# Nanobody substitutions at an interface with Streptomyces chorismate mutase

The target is chorismate mutase from Streptomyces, an enzyme that converts chorismate to prephenate; the sequence used may represent a single domain.

Target sequence: MSTETARTTPRPATPGTGEDGESGDATAGATAAARSRIDELDGRIIALVQERRTVSAGIQRARVEAGGRRVELAREMEILDRYRGELGRPGTQLAMTLLALCRGQL

The site consists of helical residues, including L73, A74, E76, M77, D81, Q93 and M96, together with an adjoining loop running from R69 to E72. The binder is a 117-residue nanobody (VHH).

Starting design: QVQLQESGGGLVQPGGSLRLSCAASGSLSSFKAMGWYRQAPGKQRELVAAIYSDGRTAYADSVKGRFTISRDNAKNTVYLQMNSLKPEDTAVYYCTAALSPGDSDYWGQGTQVTVSS

Backbone model:
Amino acid sequence: MSTETARTTPRPATPGTGEDGESGDATAGATAAARSRIDELDGRIIALVQERRTVSAGIQRARVEAGGRRVELAREMEILDRYRGELGRPGTQLAMTLLALCRGQL
Amino acid sequence: QVQLQESGGGLVQPGGSLRLSCAASGSLSSFKAMGWYRQAPGKQRELVAAIYSDGRTAYADSVKGRFTISRDNAKNTVYLQMNSLKPEDTAVYYCTAALSPGDSDYWGQGTQVTVSS
Repeated sequence: MSTETARTTPRPATPGTGEDGESGDATAGATAAARSRIDELDGRIIALVQERRTVSAGIQRARVEAGGRRVELAREMEILDRYRGELGRPGTQLAMTLLALCRGQL
Repeated sequence: QVQLQESGGGLVQPGGSLRLSCAASGSLSSFKAMGWYRQAPGKQRELVAAIYSDGRTAYADSVKGRFTISRDNAKNTVYLQMNSLKPEDTAVYYCTAALSPGDSDYWGQGTQVTVSS
């Protein structure tokens, strides 16, 4: 019911001695908001990579326990192809790095 | 059943070159993908270079521009040309091949590459 606070304060700044900061403040605020969203996205990406490492470690362990090797070329090439298809050649390199992170240690 | 045999490893000085070969006992055209992994002592095994049956390739960032994977179907052989070698390239290099999804990969025994002054 209280819907009337969508107020804008669009005052044309008077250049000179006045603050021309409303336009500059809005630009600075938009940049700060965009940077905050990038930081949040990076946090989510990192969390997903860590989850992927955990899942991959479980698969590798199960494969070794069944007598197989820790890694499979066929599967890794499928993953590379998926990333390249969605993200182009930089996506191939991203996937190569993700696979390296997810193979684990000896 | 399928056998992969690597050769061409050895000791080389920094800046030098080596060509690794991987001979297969079956036709290369039956593989969906071929690749080279490497493993240094105490480190994780990493995919160095791979080649699809259609000729597309992929390289680890650390070797891109220095290493080239290729295959010769007439000789049933996959190659890894390694140029501008660095001490951090020191590892056992393994050839591997994938026949189809769901099948286990085939692996060679590995060949040692040592880059040191």

Residues are numbered sequentially along each chain, without an antibody numbering scheme. All structures and outcomes here are computed predictions, and none has been checked by experiment. Each mutant adds one binder substitution to the best design so far and is compared with that design.

1. The R56L mutant is predicted to bind the target less strongly than the starting design. In the binder's CDR2, R56 forms a salt bridge with target D81, which leucine cannot make. The mutant cannot be placed on the target with confidence, so its contacts are unknown, but leucine plausibly offers too little in exchange for the charge pair. R56 stays.

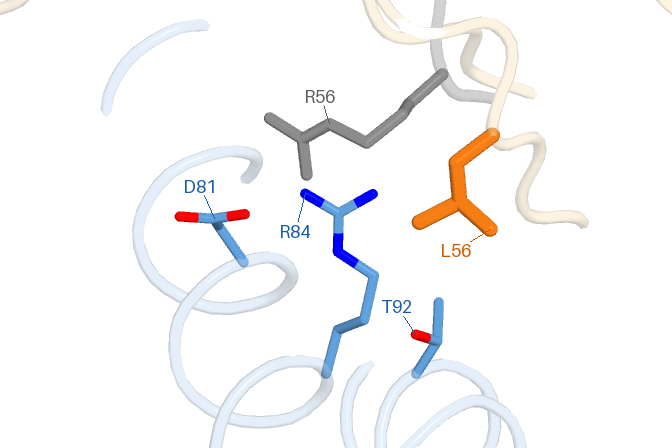
R56L near target D81, R84 and T92, with the old side chain in gray, the new one in orange and target residues in blue, as in all the close-ups. Only one of the repeated predictions is pictured each time, with dashes for its possible hydrogen bonds; only those that persist from model to model count as bonds in the text.

2. For predicted binding to the target, D105Y is harmful. The binder's D105, in CDR3, lies against target E72 and L73 and hydrogen-bonds to the backbone of L73 and A74. A short carboxylate is well suited to accepting bonds from backbone NH groups, and a bulky tyrosine probably cannot reproduce that geometry. No reliable binding arrangement emerges, and D105 is retained.

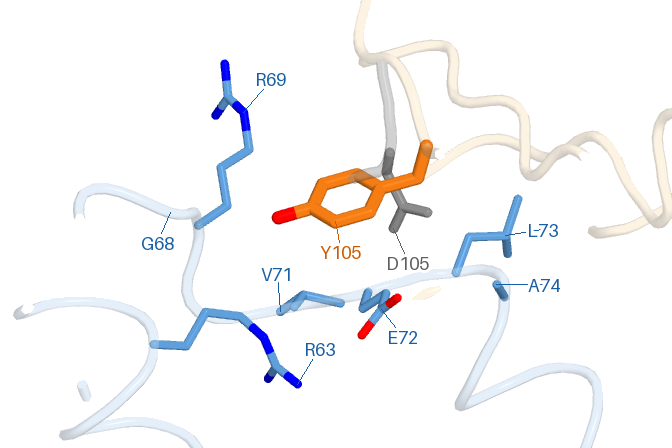
D105Y beside target residues including E72, L73 and A74.

3. If the binder undergoes G35F, its complex with the target is expected to form far less readily. G35, in CDR1, makes only marginal contact with target L73. The mutant's position on the target is uncertain, but the size of the loss suggests that the space beside glycine is too small for a phenyl ring. The substitution is dropped.

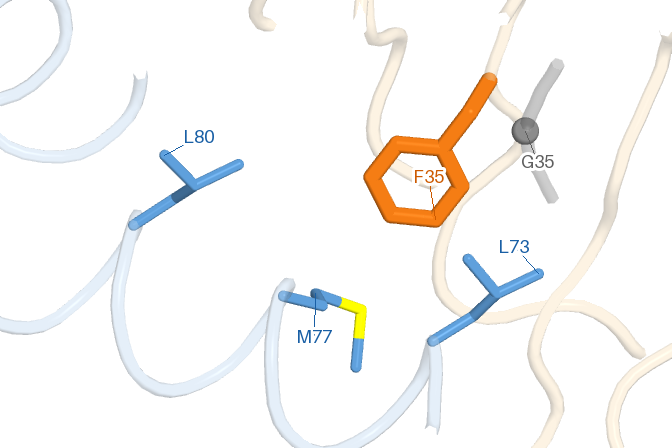
G35F with target L73, M77 and L80.

4. Relative to the best design so far, D105K is predicted to disfavor complex formation. Lysine might seem a good partner for target E72, but its amine cannot accept the backbone hydrogen bonds attributed to aspartate, and the modelled complex is unreliable. Together with D105Y, this suggests that the bonds to target L73 and A74 matter more than a possible charge pair. D105 stays.

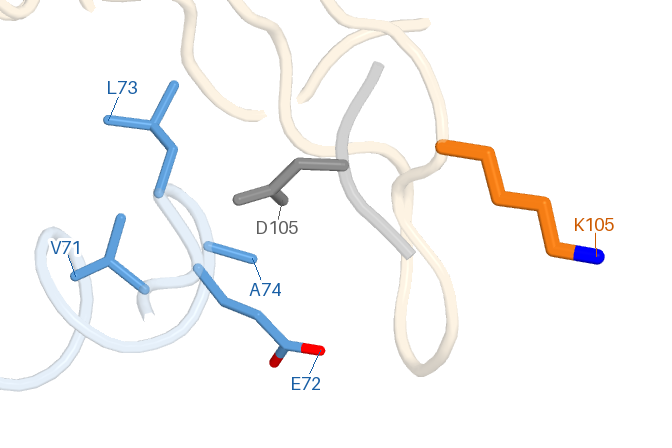
D105K, laid onto the earlier design's pose, with target V71, E72, L73 and A74.

5. The G35Y mutant is predicted to bind far less strongly than the best design so far. As with phenylalanine, replacing the glycine that grazes target L73 leaves no trustworthy model of the complex. The added hydroxyl brings no rescue, consistent with ring size being the problem in both mutants. G35 is retained.

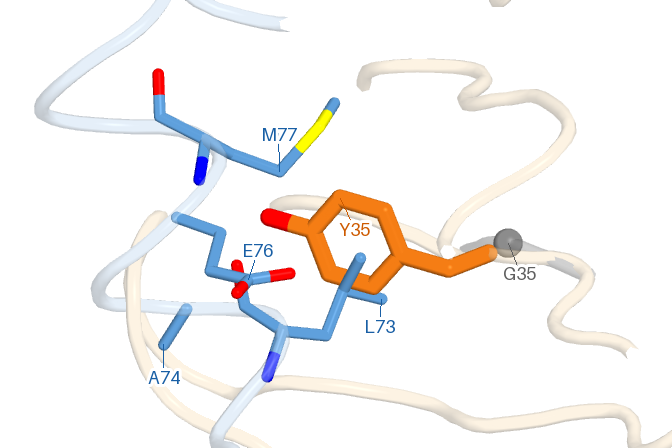
G35Y, laid onto the earlier design's pose, with target L73, A74, E76 and M77.

6. In the predictions, Y52I is detrimental to binding. The binder's Y52, in CDR2, rests against target M77 and D81 and hydrogen-bonds to the M77 backbone. Isoleucine cannot form that bond, and its branched side chain may fit the space poorly, although the complex is too uncertain to show this. The starting design remains the best so far.

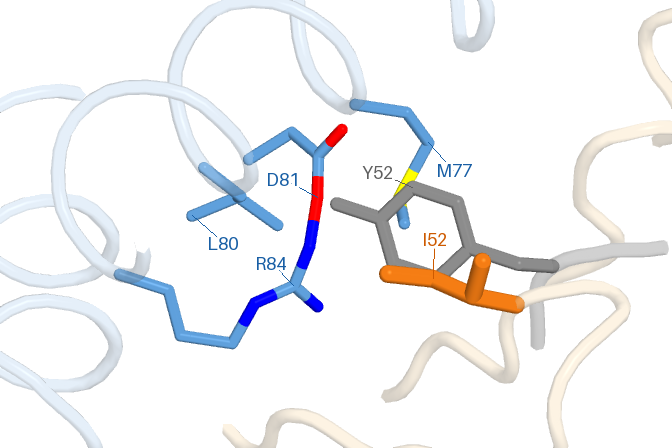
Y52I with target M77, L80, D81 and R84.

7. With Y52S, the complex is expected to form more readily. Serine gives up the tyrosine's hydrogen bond and packing and only brushes target M77. Elsewhere, binder A58 gains contact with target M96, and binder D61 gains a hydrogen bond to target T97. A small residue at 52 may let this face of the nanobody settle closer, which isoleucine presumably does not allow. The lost hydrogen bond alone is therefore unlikely to explain the Y52I result. Y52S is carried forward.

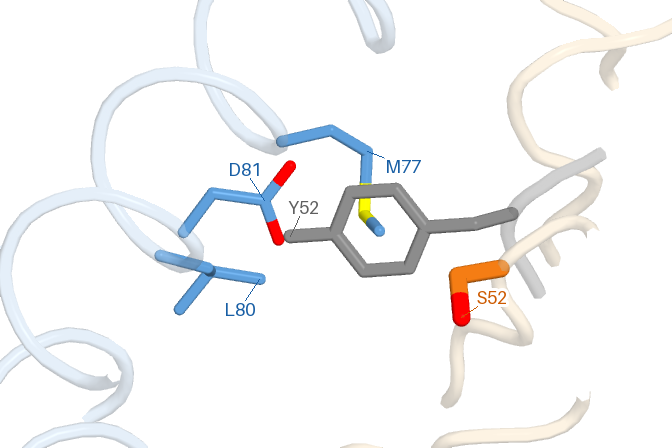
Y52S with target M77, L80 and D81.

8. Relative to the best design so far, which now carries Y52S, A98M appears in the model to disfavor complex formation. A98, in CDR3, contacts both target L73 and A74, whereas methionine keeps only A74. The longer hydrophobic side chain thus adds no packing and may be too large to sit close against the helix. A98 stays.

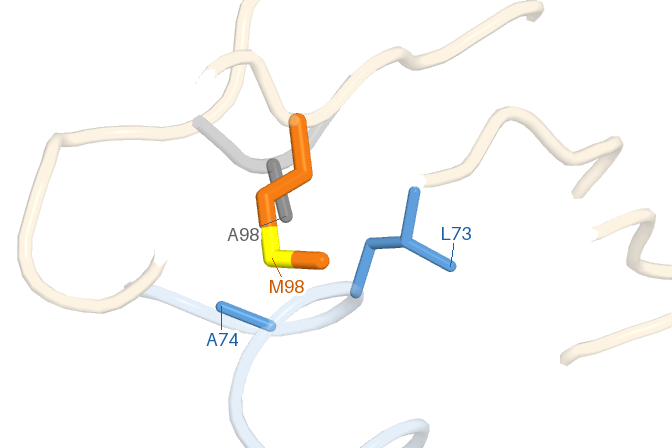
A98M with target L73 and A74.

9. The A33D mutant is predicted to bind more strongly than the best design so far. This CDR1 position contacts target L73 and M77 both before and after the substitution. Elsewhere, the binder loses hydrogen bonds from Q44 to target R70 and from D61 to target T97, as well as the contact between A98 and target L73. These changes do not explain the gain, nor is aspartate an obvious match for two hydrophobic neighbors. A33D is carried forward with Y52S.

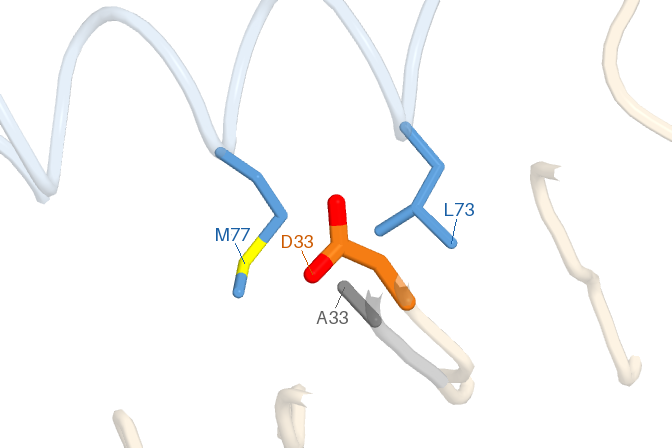
A33D with target L73 and M77.

10. For modelled binding, R56W is beneficial. In the current design, binder R56 pairs with target D81 but also lies against R84, bringing two positive charges together. Tryptophan gives up the salt bridge, removes that repulsion and spreads across target M77, L80, D81 and R84. Leucine also removed the charge yet fared worse, which points to the broad aromatic surface as the advantage, although R56L was tried before Y52S and A33D were present. R56W joins them in the best design so far.

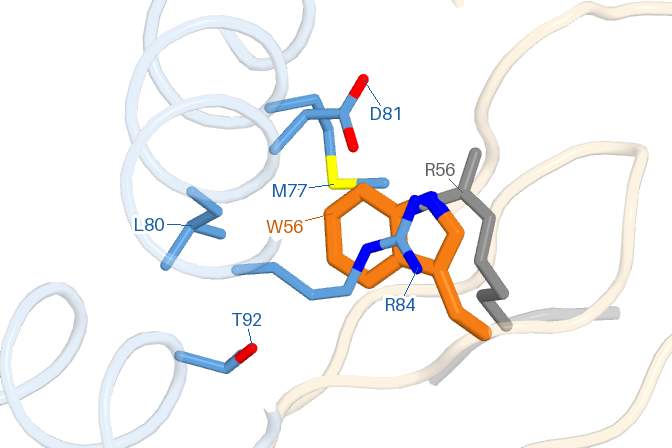
R56W with target M77, L80, D81, R84 and T92.

11. If the binder undergoes D103W, the complex is expected to form about as readily. The binder's D103, in CDR3, has only slight contact with target A74, and tryptophan makes no consistent contact with the target. A large hydrophobic group apparently finds nothing to cover from this position. It is not adopted.

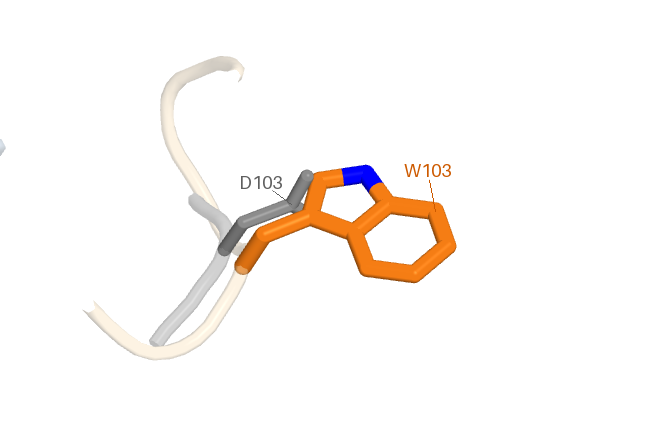
D103W, with no target residue close enough to be drawn.

12. Compared with the best design so far, T96Y is predicted to strongly disfavor complex formation. T96, in CDR3, sits against target L73. Tyrosine keeps that contact, reaches E72 and hydrogen-bonds to the L73 backbone. However, binder D105 loses its contact with E72 and its own bond to the L73 backbone, and binder D33 loses contact with L73. The ring seems to gain its contacts by displacing better ones, so T96 stays.

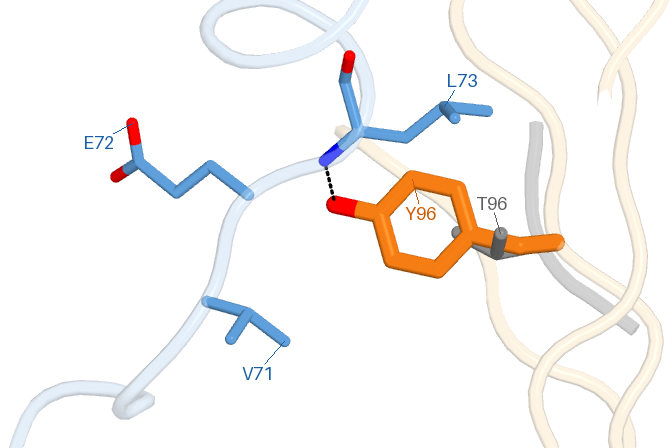
T96Y with target V71, E72 and L73.

13. The I51L mutant is predicted to bind about as strongly as the best design so far. Both isomers make only glancing contact with target M77 from CDR2, so their difference in branching probably matters little. Binder D33 loses contact with target L73, without an evident cost. I51 is retained.

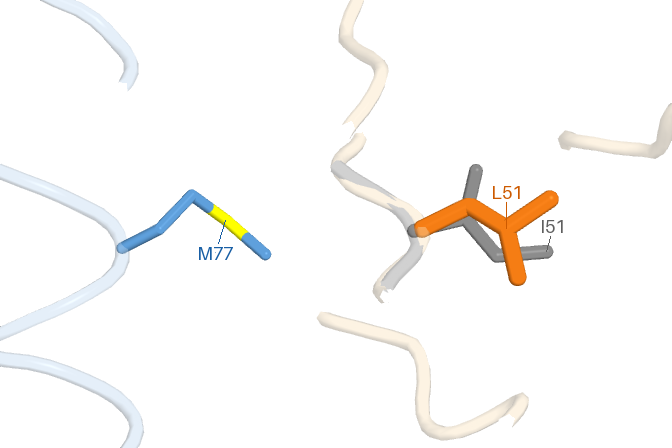
I51L with target M77.

14. For predicted binding, D103N is inconsequential. Asparagine, like aspartate, barely reaches target A74. Together with D103W, this suggests that neither charge nor size matters much at this peripheral binder position. D103 is retained.

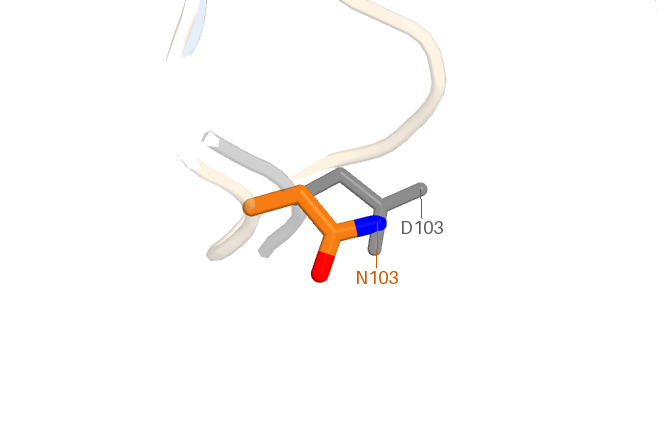
D103N, with no target residue close enough to be drawn.

15. With S52G, the complex is expected to form about as readily as before. Glycine and serine both make minimal contact with target M77. The serine hydroxyl thus appears dispensable, supporting the inference that Y52S helps by removing bulk. S52 stays.

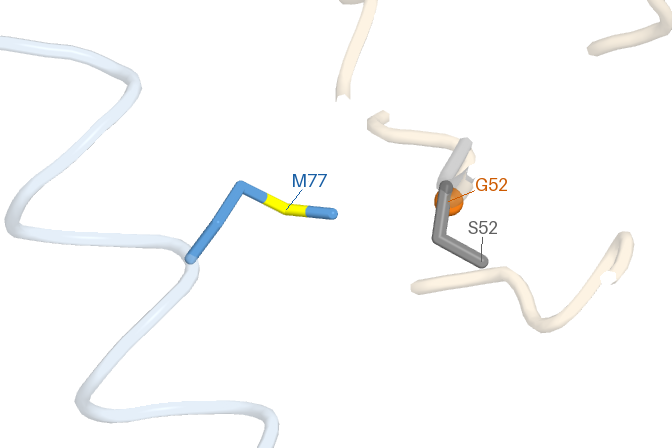
S52G with target M77.

16. Relative to the best design so far, A98N is predicted to leave complex formation essentially unaffected. Alanine's packing against target A74 gives way to light contact with L73 and A74, and binder Q44 loses contact with target L106. The position seems to tolerate asparagine better than the longer methionine, though the two were tried in different backgrounds. A98 is retained.

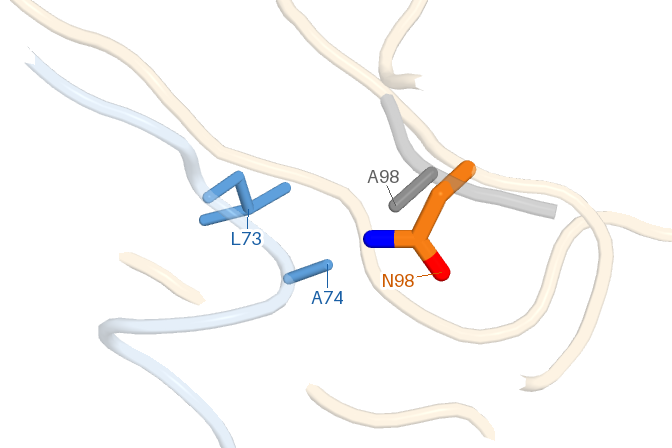
A98N with target L73 and A74.

The best design overall is mutant 10, which combines A33D, Y52S and R56W. It is predicted to bind far better than the starting design, and its modelled interface is moderately confident.

Final design: QVQLQESGGGLVQPGGSLRLSCAASGSLSSFKDMGWYRQAPGKQRELVAAISSDGWTAYADSVKGRFTISRDNAKNTVYLQMNSLKPEDTAVYYCTAALSPGDSDYWGQGTQVTVSS

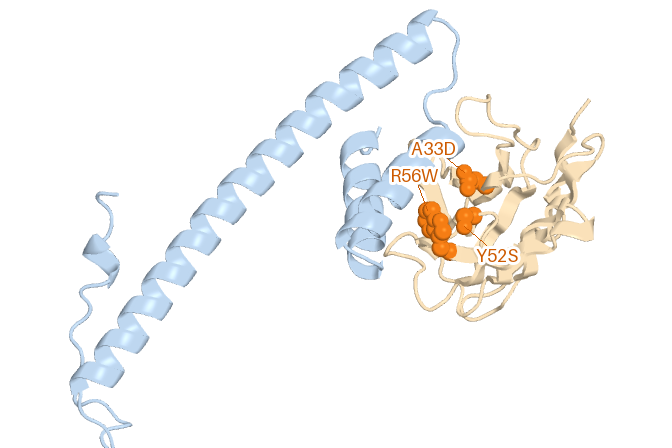
The final complex, with the target in pale blue, the binder in pale orange and side chains that differ from the start as orange spheres.

In the final model, framework residues supply much of the interface. Binder Y37 contacts target V71 and L73 and hydrogen-bonds to E76, W107 lies against target R69 and V71, and Q44 bonds to target R70 and the L106 backbone. Binder L47 and the CDR2 residue A58 cover target M96, while D61, K64 and the Y59 backbone bond to target Q93. These positions were not varied, so their side-chain preferences are unknown.

For this target, the predictions favor a binder that fits closely around L73 and M77. They favor a broad aromatic side chain at binder position 56 to cover target M77, L80, D81 and R84, and aspartate at 105 to engage the backbone of target L73 and A74. They also favor compact residues nearby: glycine at 35, serine or glycine at 52, threonine at 96, and alanine or asparagine at 98. Aspartate is preferred to alanine at 33 for reasons the contacts leave open, while 51 and 103 are indifferent to the substitutions tried. The choices to avoid, by prediction, are above all aromatic rings at 35 and 96, followed by tyrosine or lysine at 105, tyrosine or isoleucine at 52, leucine at 56 and methionine at 98.